Engineer: The target is 5-carboxymethyl-2-hydroxymuconate Delta-isomerase from Betaproteobacteria.

Target sequence: MPHLIVEYSENLTQFDPSACLAAANVALVASGHFEEVDVKSRAHCISTFRIGEQPNGRAFVAARLFILSGRSLQIKQDLSLRILQTLQEQVPSGTGMATQISVEVVDIDRGCYAKVVVEG

Starting binder: NSFMSEEEMAQFLSDLLYVYIDRIAELKKKIKAGSEGEEEYRKRIERLERLAERIMKRLRKLLN

Backbone model:
Amino acid sequence: MPHLIVEYSENLTQFDPSACLAAANVALVASGHFEEVDVKSRAHCISTFRIGEQPNGRAFVAARLFILSGRSLQIKQDLSLRILQTLQEQVPSGTGMATQISVEVVDIDRGCYAKVVVEG
Amino acid sequence: NSFMSEEEMAQFLSDLLYVYIDRIAELKKKIKAGSEGEEEYRKRIERLERLAERIMKRLRKLLN
Repeated sequence: MPHLIVEYSENLTQFDPSACLAAANVALVASGHFEEVDVKSRAHCISTFRIGEQPNGRAFVAARLFILSGRSLQIKQDLSLRILQTLQEQVPSGTGMATQISVEVVDIDRGCYAKVVVEG
Repeated sequence: NSFMSEEEMAQFLSDLLYVYIDRIAELKKKIKAGSEGEEEYRKRIERLERLAERIMKRLRKLLN
């Protein structure tokens, strides 16, 4: 743990998910709440989507950060804001595309989590 | 709730700068390799170059 999942609408053609994930990982490590090697992120391009009742001109980037339960609300807020700032920098502005960016921090039940590392 | 010290901010900005420079180089290699979507890659490079320039300006201010 943690895992960051970023979903973005396909119409964000100038959005670089690789740069976004790398920058988000840097921000998560800089928060001081995780071991560097444990921060894992992935992105999914969403080809089928709708935002409200308009067919065009709207986009989204939606991130979910999954963490082990037990962190304070202040820590979770700090994490969400760090990720939000990273995503905001990655999305072009002034292109005529209205983009909604959101971040959720989701607790995973610590008592039900299992992990192993396989040496390389 | 944490405030970055000037040293912590400089380290964070340096790490971000390295990420963007590395990605720009990777995209340029994809273009030279003839990967599909060259125009898209060039637009992404332009954006990343602007981000890197902003980071470099912030770093120079902190280190002066």

All structures here, and the effects of all mutations, are inferred from computational predictions rather than measured.

What does Phe12→Gln do? In the binder's first helix, Phe12 rests against target Val26, Ala27 and Ala30.

Analyst: Predicted affinity falls sharply, and the variant has no reliable placement on the target. A polar amide is probably a poor cover for these small hydrophobic side chains.

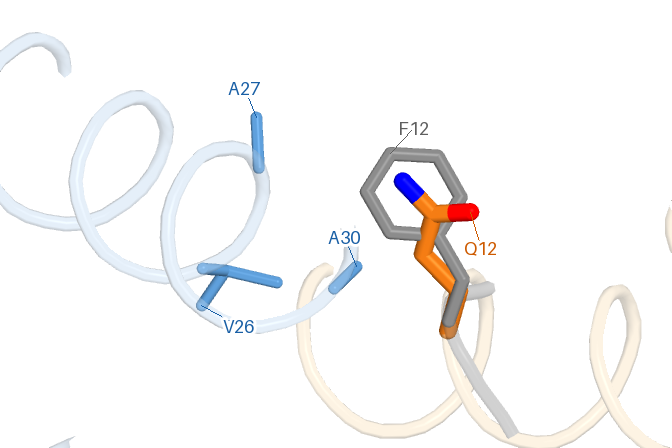
Phe12→Gln beside target Val26, Ala27 and Ala30, with the old side chain gray, the new one orange and target residues blue. Each close-up shows one of several predicted models, with close polar atoms joined by dashes; a bond that most other predictions lack is treated as absent in the text.

Engineer: How about Ser2→Asp? This binder loop residue hydrogen-bonds to target Arg82.

Analyst: Expected affinity is about the same, so the starting design remains the template. Asp2 finds no lasting contact, which suggests the serine's bond contributes little.

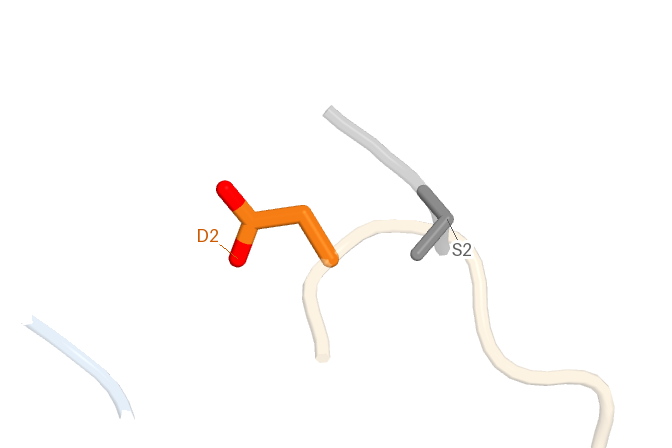
Ser2→Asp, with the old binder overlaid on the new pose.

Engineer: Back at binder Phe12, over target Val26, Ala27 and Ala30, what happens with Phe12→Trp?

Analyst: That is expected to hurt badly. No dependable binding arrangement emerges. With glutamine also failing, the patch seems to need both hydrophobicity and a particular shape, and the double ring may be too bulky.

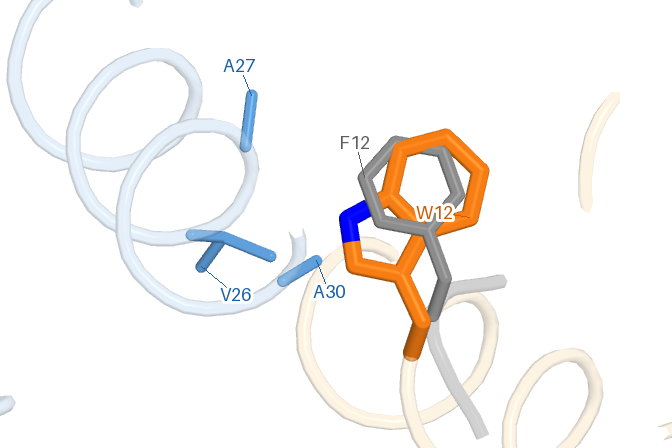
Phe12→Trp with target Val26, Ala27 and Ala30.

Engineer: Leu27, in the binder's first helix, only grazes target Asp16. What about Leu27→Trp?

Analyst: Predicted affinity drops steeply, and the binder's position becomes uncertain. So slight a contact doesn't explain this, though the large ring might crowd the interface or the binder's own helices.

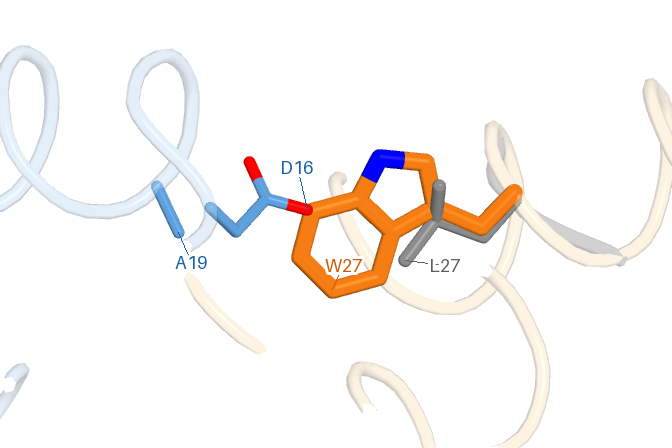
Leu27→Trp overlaid on the earlier pose, near target Asp16 and Ala19.

Engineer: And Asn1→Met, where the binder's opening loop brushes target Asp78?

Analyst: Predicted affinity holds about level, and the template stays. Met1 has no stable partner, and binder Arg44 loses its hydrogen bond to the backbone of target Phe15, apparently at little cost.

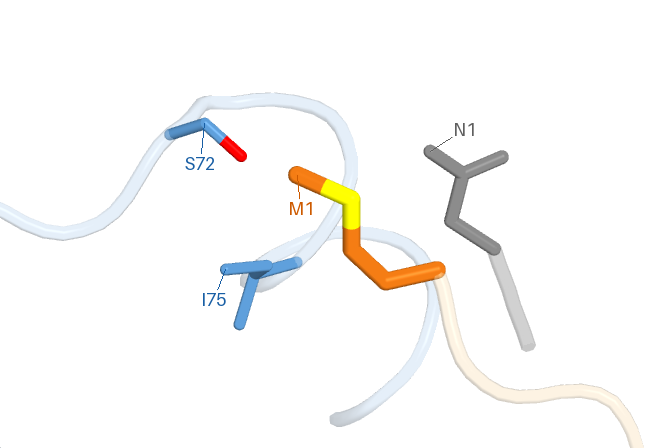
Asn1→Met near target Ser72 and Ile75, with the old binder overlaid on the new pose.

Engineer: Val19, in the binder's first helix, sits against target Ala22. How does Val19→Ile fare?

Analyst: It is expected to reduce affinity greatly. The variant cannot be placed with confidence. Isoleucine adds just one carbon, so the fit against the target helix is probably tight here.

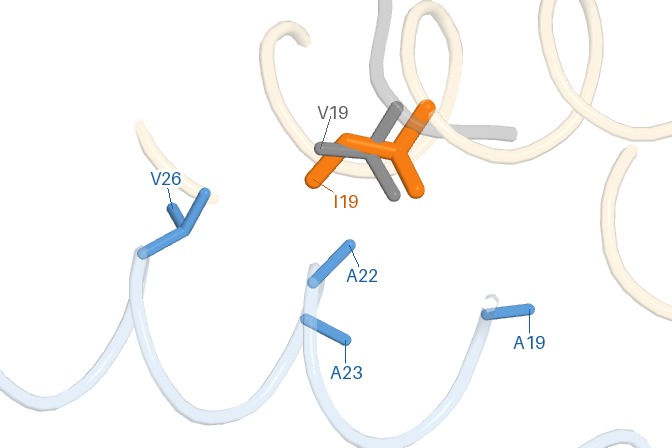
Val19→Ile among target Ala19, Ala22, Ala23 and Val26.

Engineer: Ile55, in the binder's second helix, has no regular contact with the target. What does Ile55→Thr do?

Analyst: Predicted affinity rises, and this variant becomes the template. Thr55 has no regular contact either, but binder Arg58 gains a salt bridge to target Glu89. Meanwhile binder Tyr20, Glu40 and Lys43 stop packing against target Ala23, Thr13 and Gln14, respectively. The smaller, more polar side chain may act indirectly, letting the second helix settle differently.

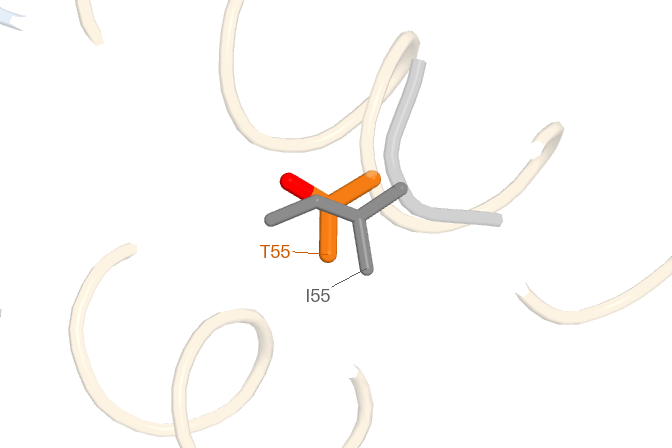
Ile55→Thr, with no target residue close enough to show.

Engineer: On that template, what about Leu16→Ile? Leu16, in the binder's first helix, lies against target Ala23 and Val26.

Analyst: Modelled affinity falls a long way. Ile16 keeps both partners, but binder Arg44 loses its packing and backbone hydrogen bond with target Phe15, and binder Leu51 leaves target Glu89. Branching nearer the backbone may shift the binder enough to loosen distant contacts.

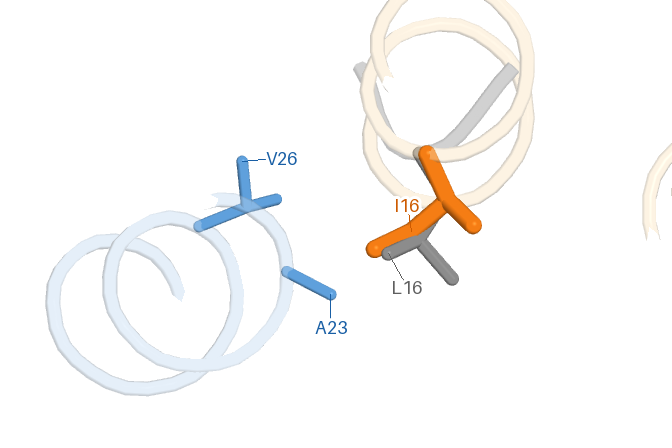
Leu16→Ile against target Ala23 and Val26.

Engineer: What if the same leucine, on target Ala23 and Val26, takes the mutation Leu16→Gln?

Analyst: Expected affinity is much lower, with no trustworthy pose. Burying an amide against nonpolar side chains probably costs hydrogen bonds to water without replacing them.

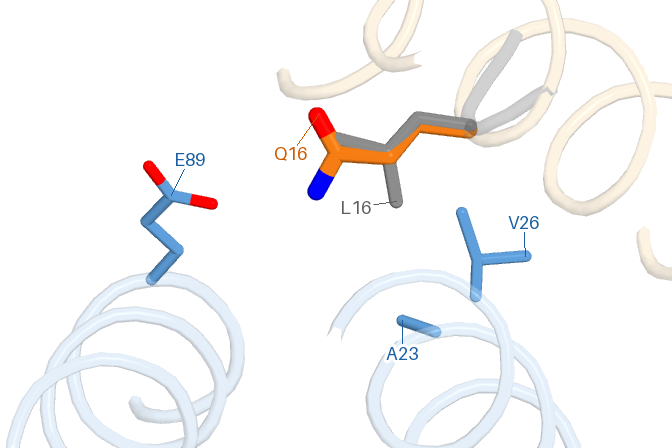
Leu16→Gln overlaid on the earlier pose, with target Ala23, Val26 and Glu89.

Engineer: What comes of Leu27→Glu, at the binder leucine that lightly touches target Asp16?

Analyst: It is expected to hurt severely, and the docking becomes unreliable. Repulsion from target Asp16 is plausible, but tryptophan fails too, so leucine may also matter for the binder's own packing.

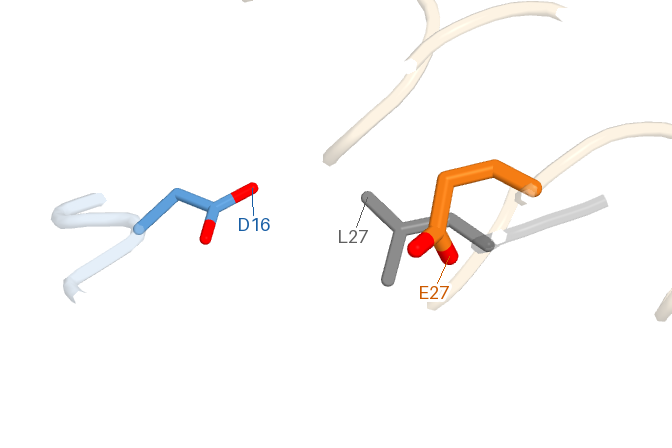
Leu27→Glu near target Asp16.

Engineer: Asp15, in the binder's first helix, leans on target Val26. How does Asp15→Trp do?

Analyst: Predicted affinity falls heavily. No convincing complex forms in the prediction. Although valine is a hydrophobic neighbour, there may be no room beside it for such a large ring.

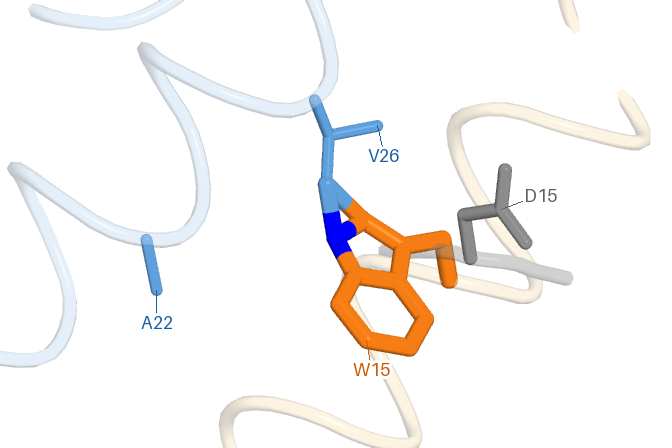
Asp15→Trp beside target Ala22 and Val26.

Engineer: In the binder's second helix, Leu51 packs against target Glu89. What about Leu51→Lys?

Analyst: The mutation is expected to reduce affinity substantially. The pose is too uncertain to show any salt bridge. Leucine's nonpolar packing along the glutamate may be worth more than an opposite charge here.

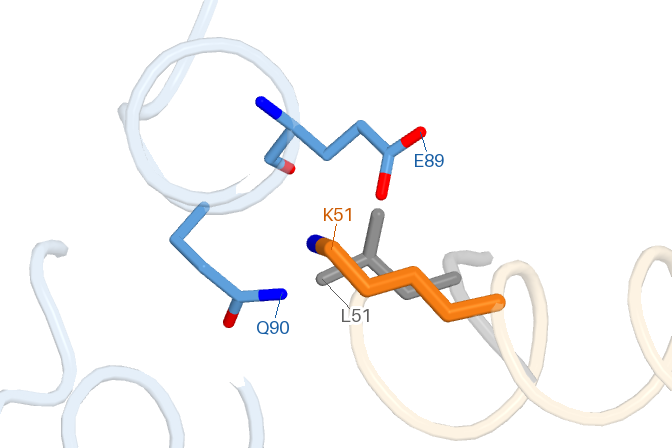
Leu51→Lys with target Glu89 and Gln90.

Engineer: Binder Arg47, on the same helix, hydrogen-bonds to the backbone of target Glu89 and rests on target Pro92. What does Arg47→Gln do?

Analyst: Predicted affinity drops sharply, leaving no well-defined placement. Glutamine may be unable to put its amide where it could replace arginine's contacts.

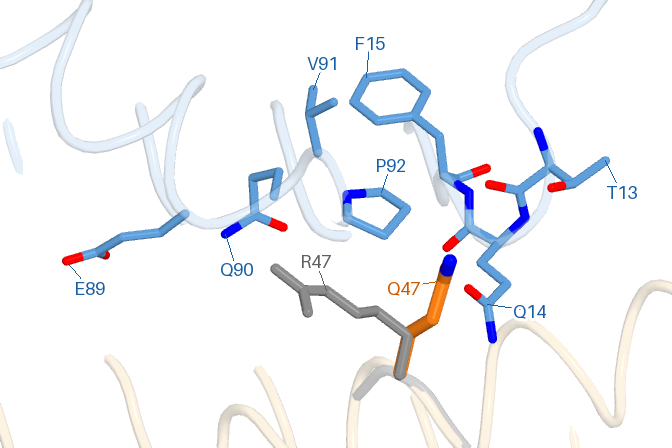
Arg47→Gln overlaid on the earlier pose, near target residues including Gln14, Glu89, Gln90 and Pro92.

Engineer: And Leu16→Ser, at the binder's contact with target Ala23 and Val26?

Analyst: A large fall in affinity is predicted, and the binder finds no reliable position. Serine is probably too small and polar to cover the patch. Together with isoleucine and glutamine, it suggests that leucine's shape and hydrophobicity both count.

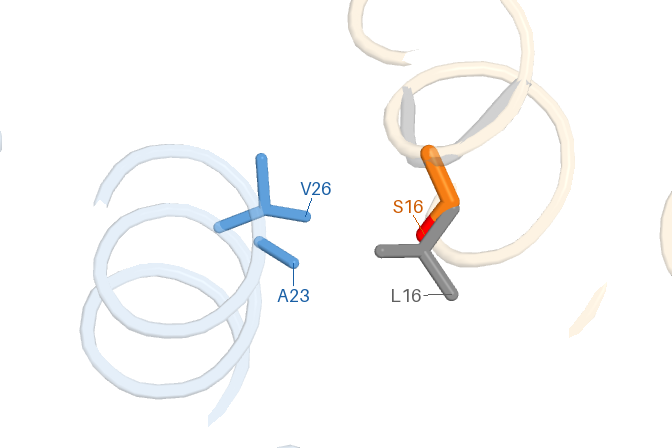
Leu16→Ser overlaid on the earlier pose, with target Ala23 and Val26.

Engineer: How about Arg47→Asn, replacing the binder arginine that reaches target Pro92 and the Glu89 backbone?

Analyst: That is expected to enhance affinity greatly, and the variant becomes the template, keeping Thr55. Asn47 hydrogen-bonds to the backbones of target Gln14 and Gln90 and packs against target Gln14 and Pro92. Binder Arg50 takes up the old arginine's contacts with target Glu89 and Pro92, and binder Tyr20 returns to target Ala23. The short amide seems to bridge two stretches of target backbone in a way that glutamine, one carbon longer, cannot.

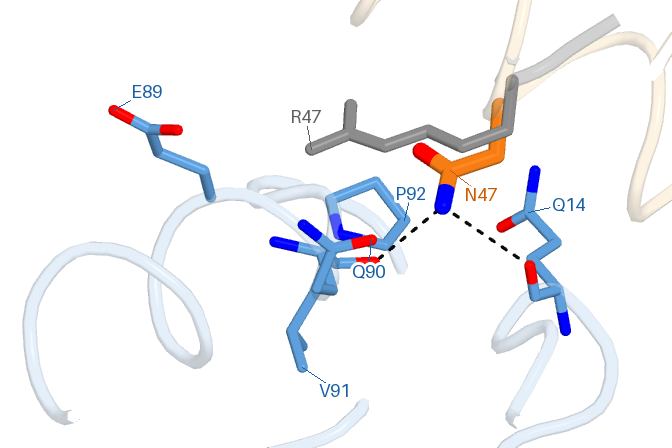
Arg47→Asn among target Gln14, Glu89, Gln90, Val91 and Pro92.

Engineer: Ala10, in the binder's first helix, has no consistent target partner. What does Ala10→Ile do?

Analyst: Predicted affinity is essentially unchanged, so the template keeps alanine. Ile10 gains no partner, probably because it lies outside the interface.

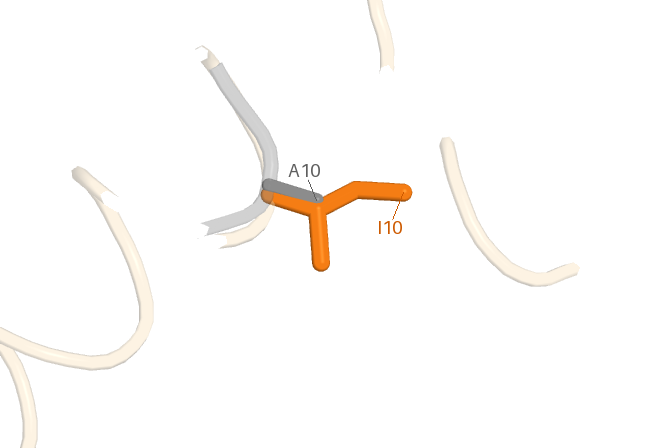
Ala10→Ile, with no target residue near enough to draw.

Engineer: Which design comes out best overall?

Analyst: The one carrying Ile55→Thr and Arg47→Asn. Its interface is confidently modelled, and its predicted affinity is far above the starting binder's.

Final binder: NSFMSEEEMAQFLSDLLYVYIDRIAELKKKIKAGSEGEEEYRKRIENLERLAERTMKRLRKLLN

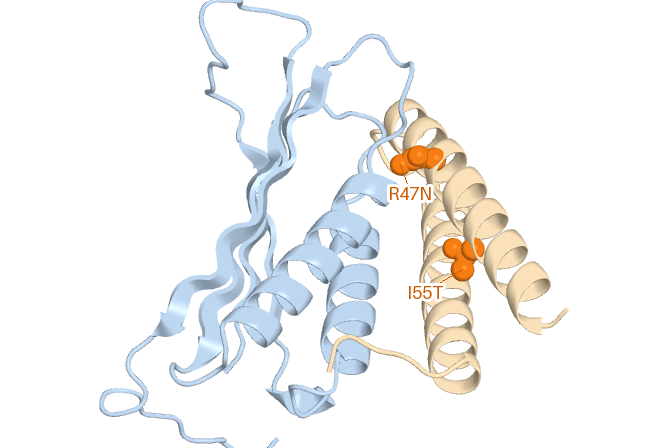
The final complex, with the target pale blue, the binder pale orange and the side chains from Ile55→Thr and Arg47→Asn as orange spheres.

Engineer: What does this target want from a binder?

Analyst: The predictions favor closely fitted hydrophobic side chains along the target helix bearing Ala22, Ala23, Val26, Ala27 and Ala30. The binder supplies a single ring at Phe12, leucine's particular branching at Leu16 and a compact Val19, with Asp15 alongside.

Polar contacts surround that patch. Binder position 47 does best with asparagine's short amide linking the backbones of target Gln14 and Gln90. Target Glu89 meets binder Leu51, which seems to need nonpolar packing, along with Arg50, Arg54 and Arg58. Binder Arg23 and Arg44 form salt bridges with target Asp16, and binder Tyr20 hydrogen-bonds to target Gln90, though no variant tests these arginines or the tyrosine. Away from direct contact, threonine is favored over isoleucine at binder position 55, while the mutations at 1, 2 and 10 make little difference.

In the binder, the predictions argue against added bulk at 12, 15, 19 and 27, polar replacements at 12 and 16, isoleucine at 16, glutamate at 27, glutamine at 47 and lysine at 51. Even similar side chains are not interchangeable here: one carbon or a moved branch can change predicted affinity greatly.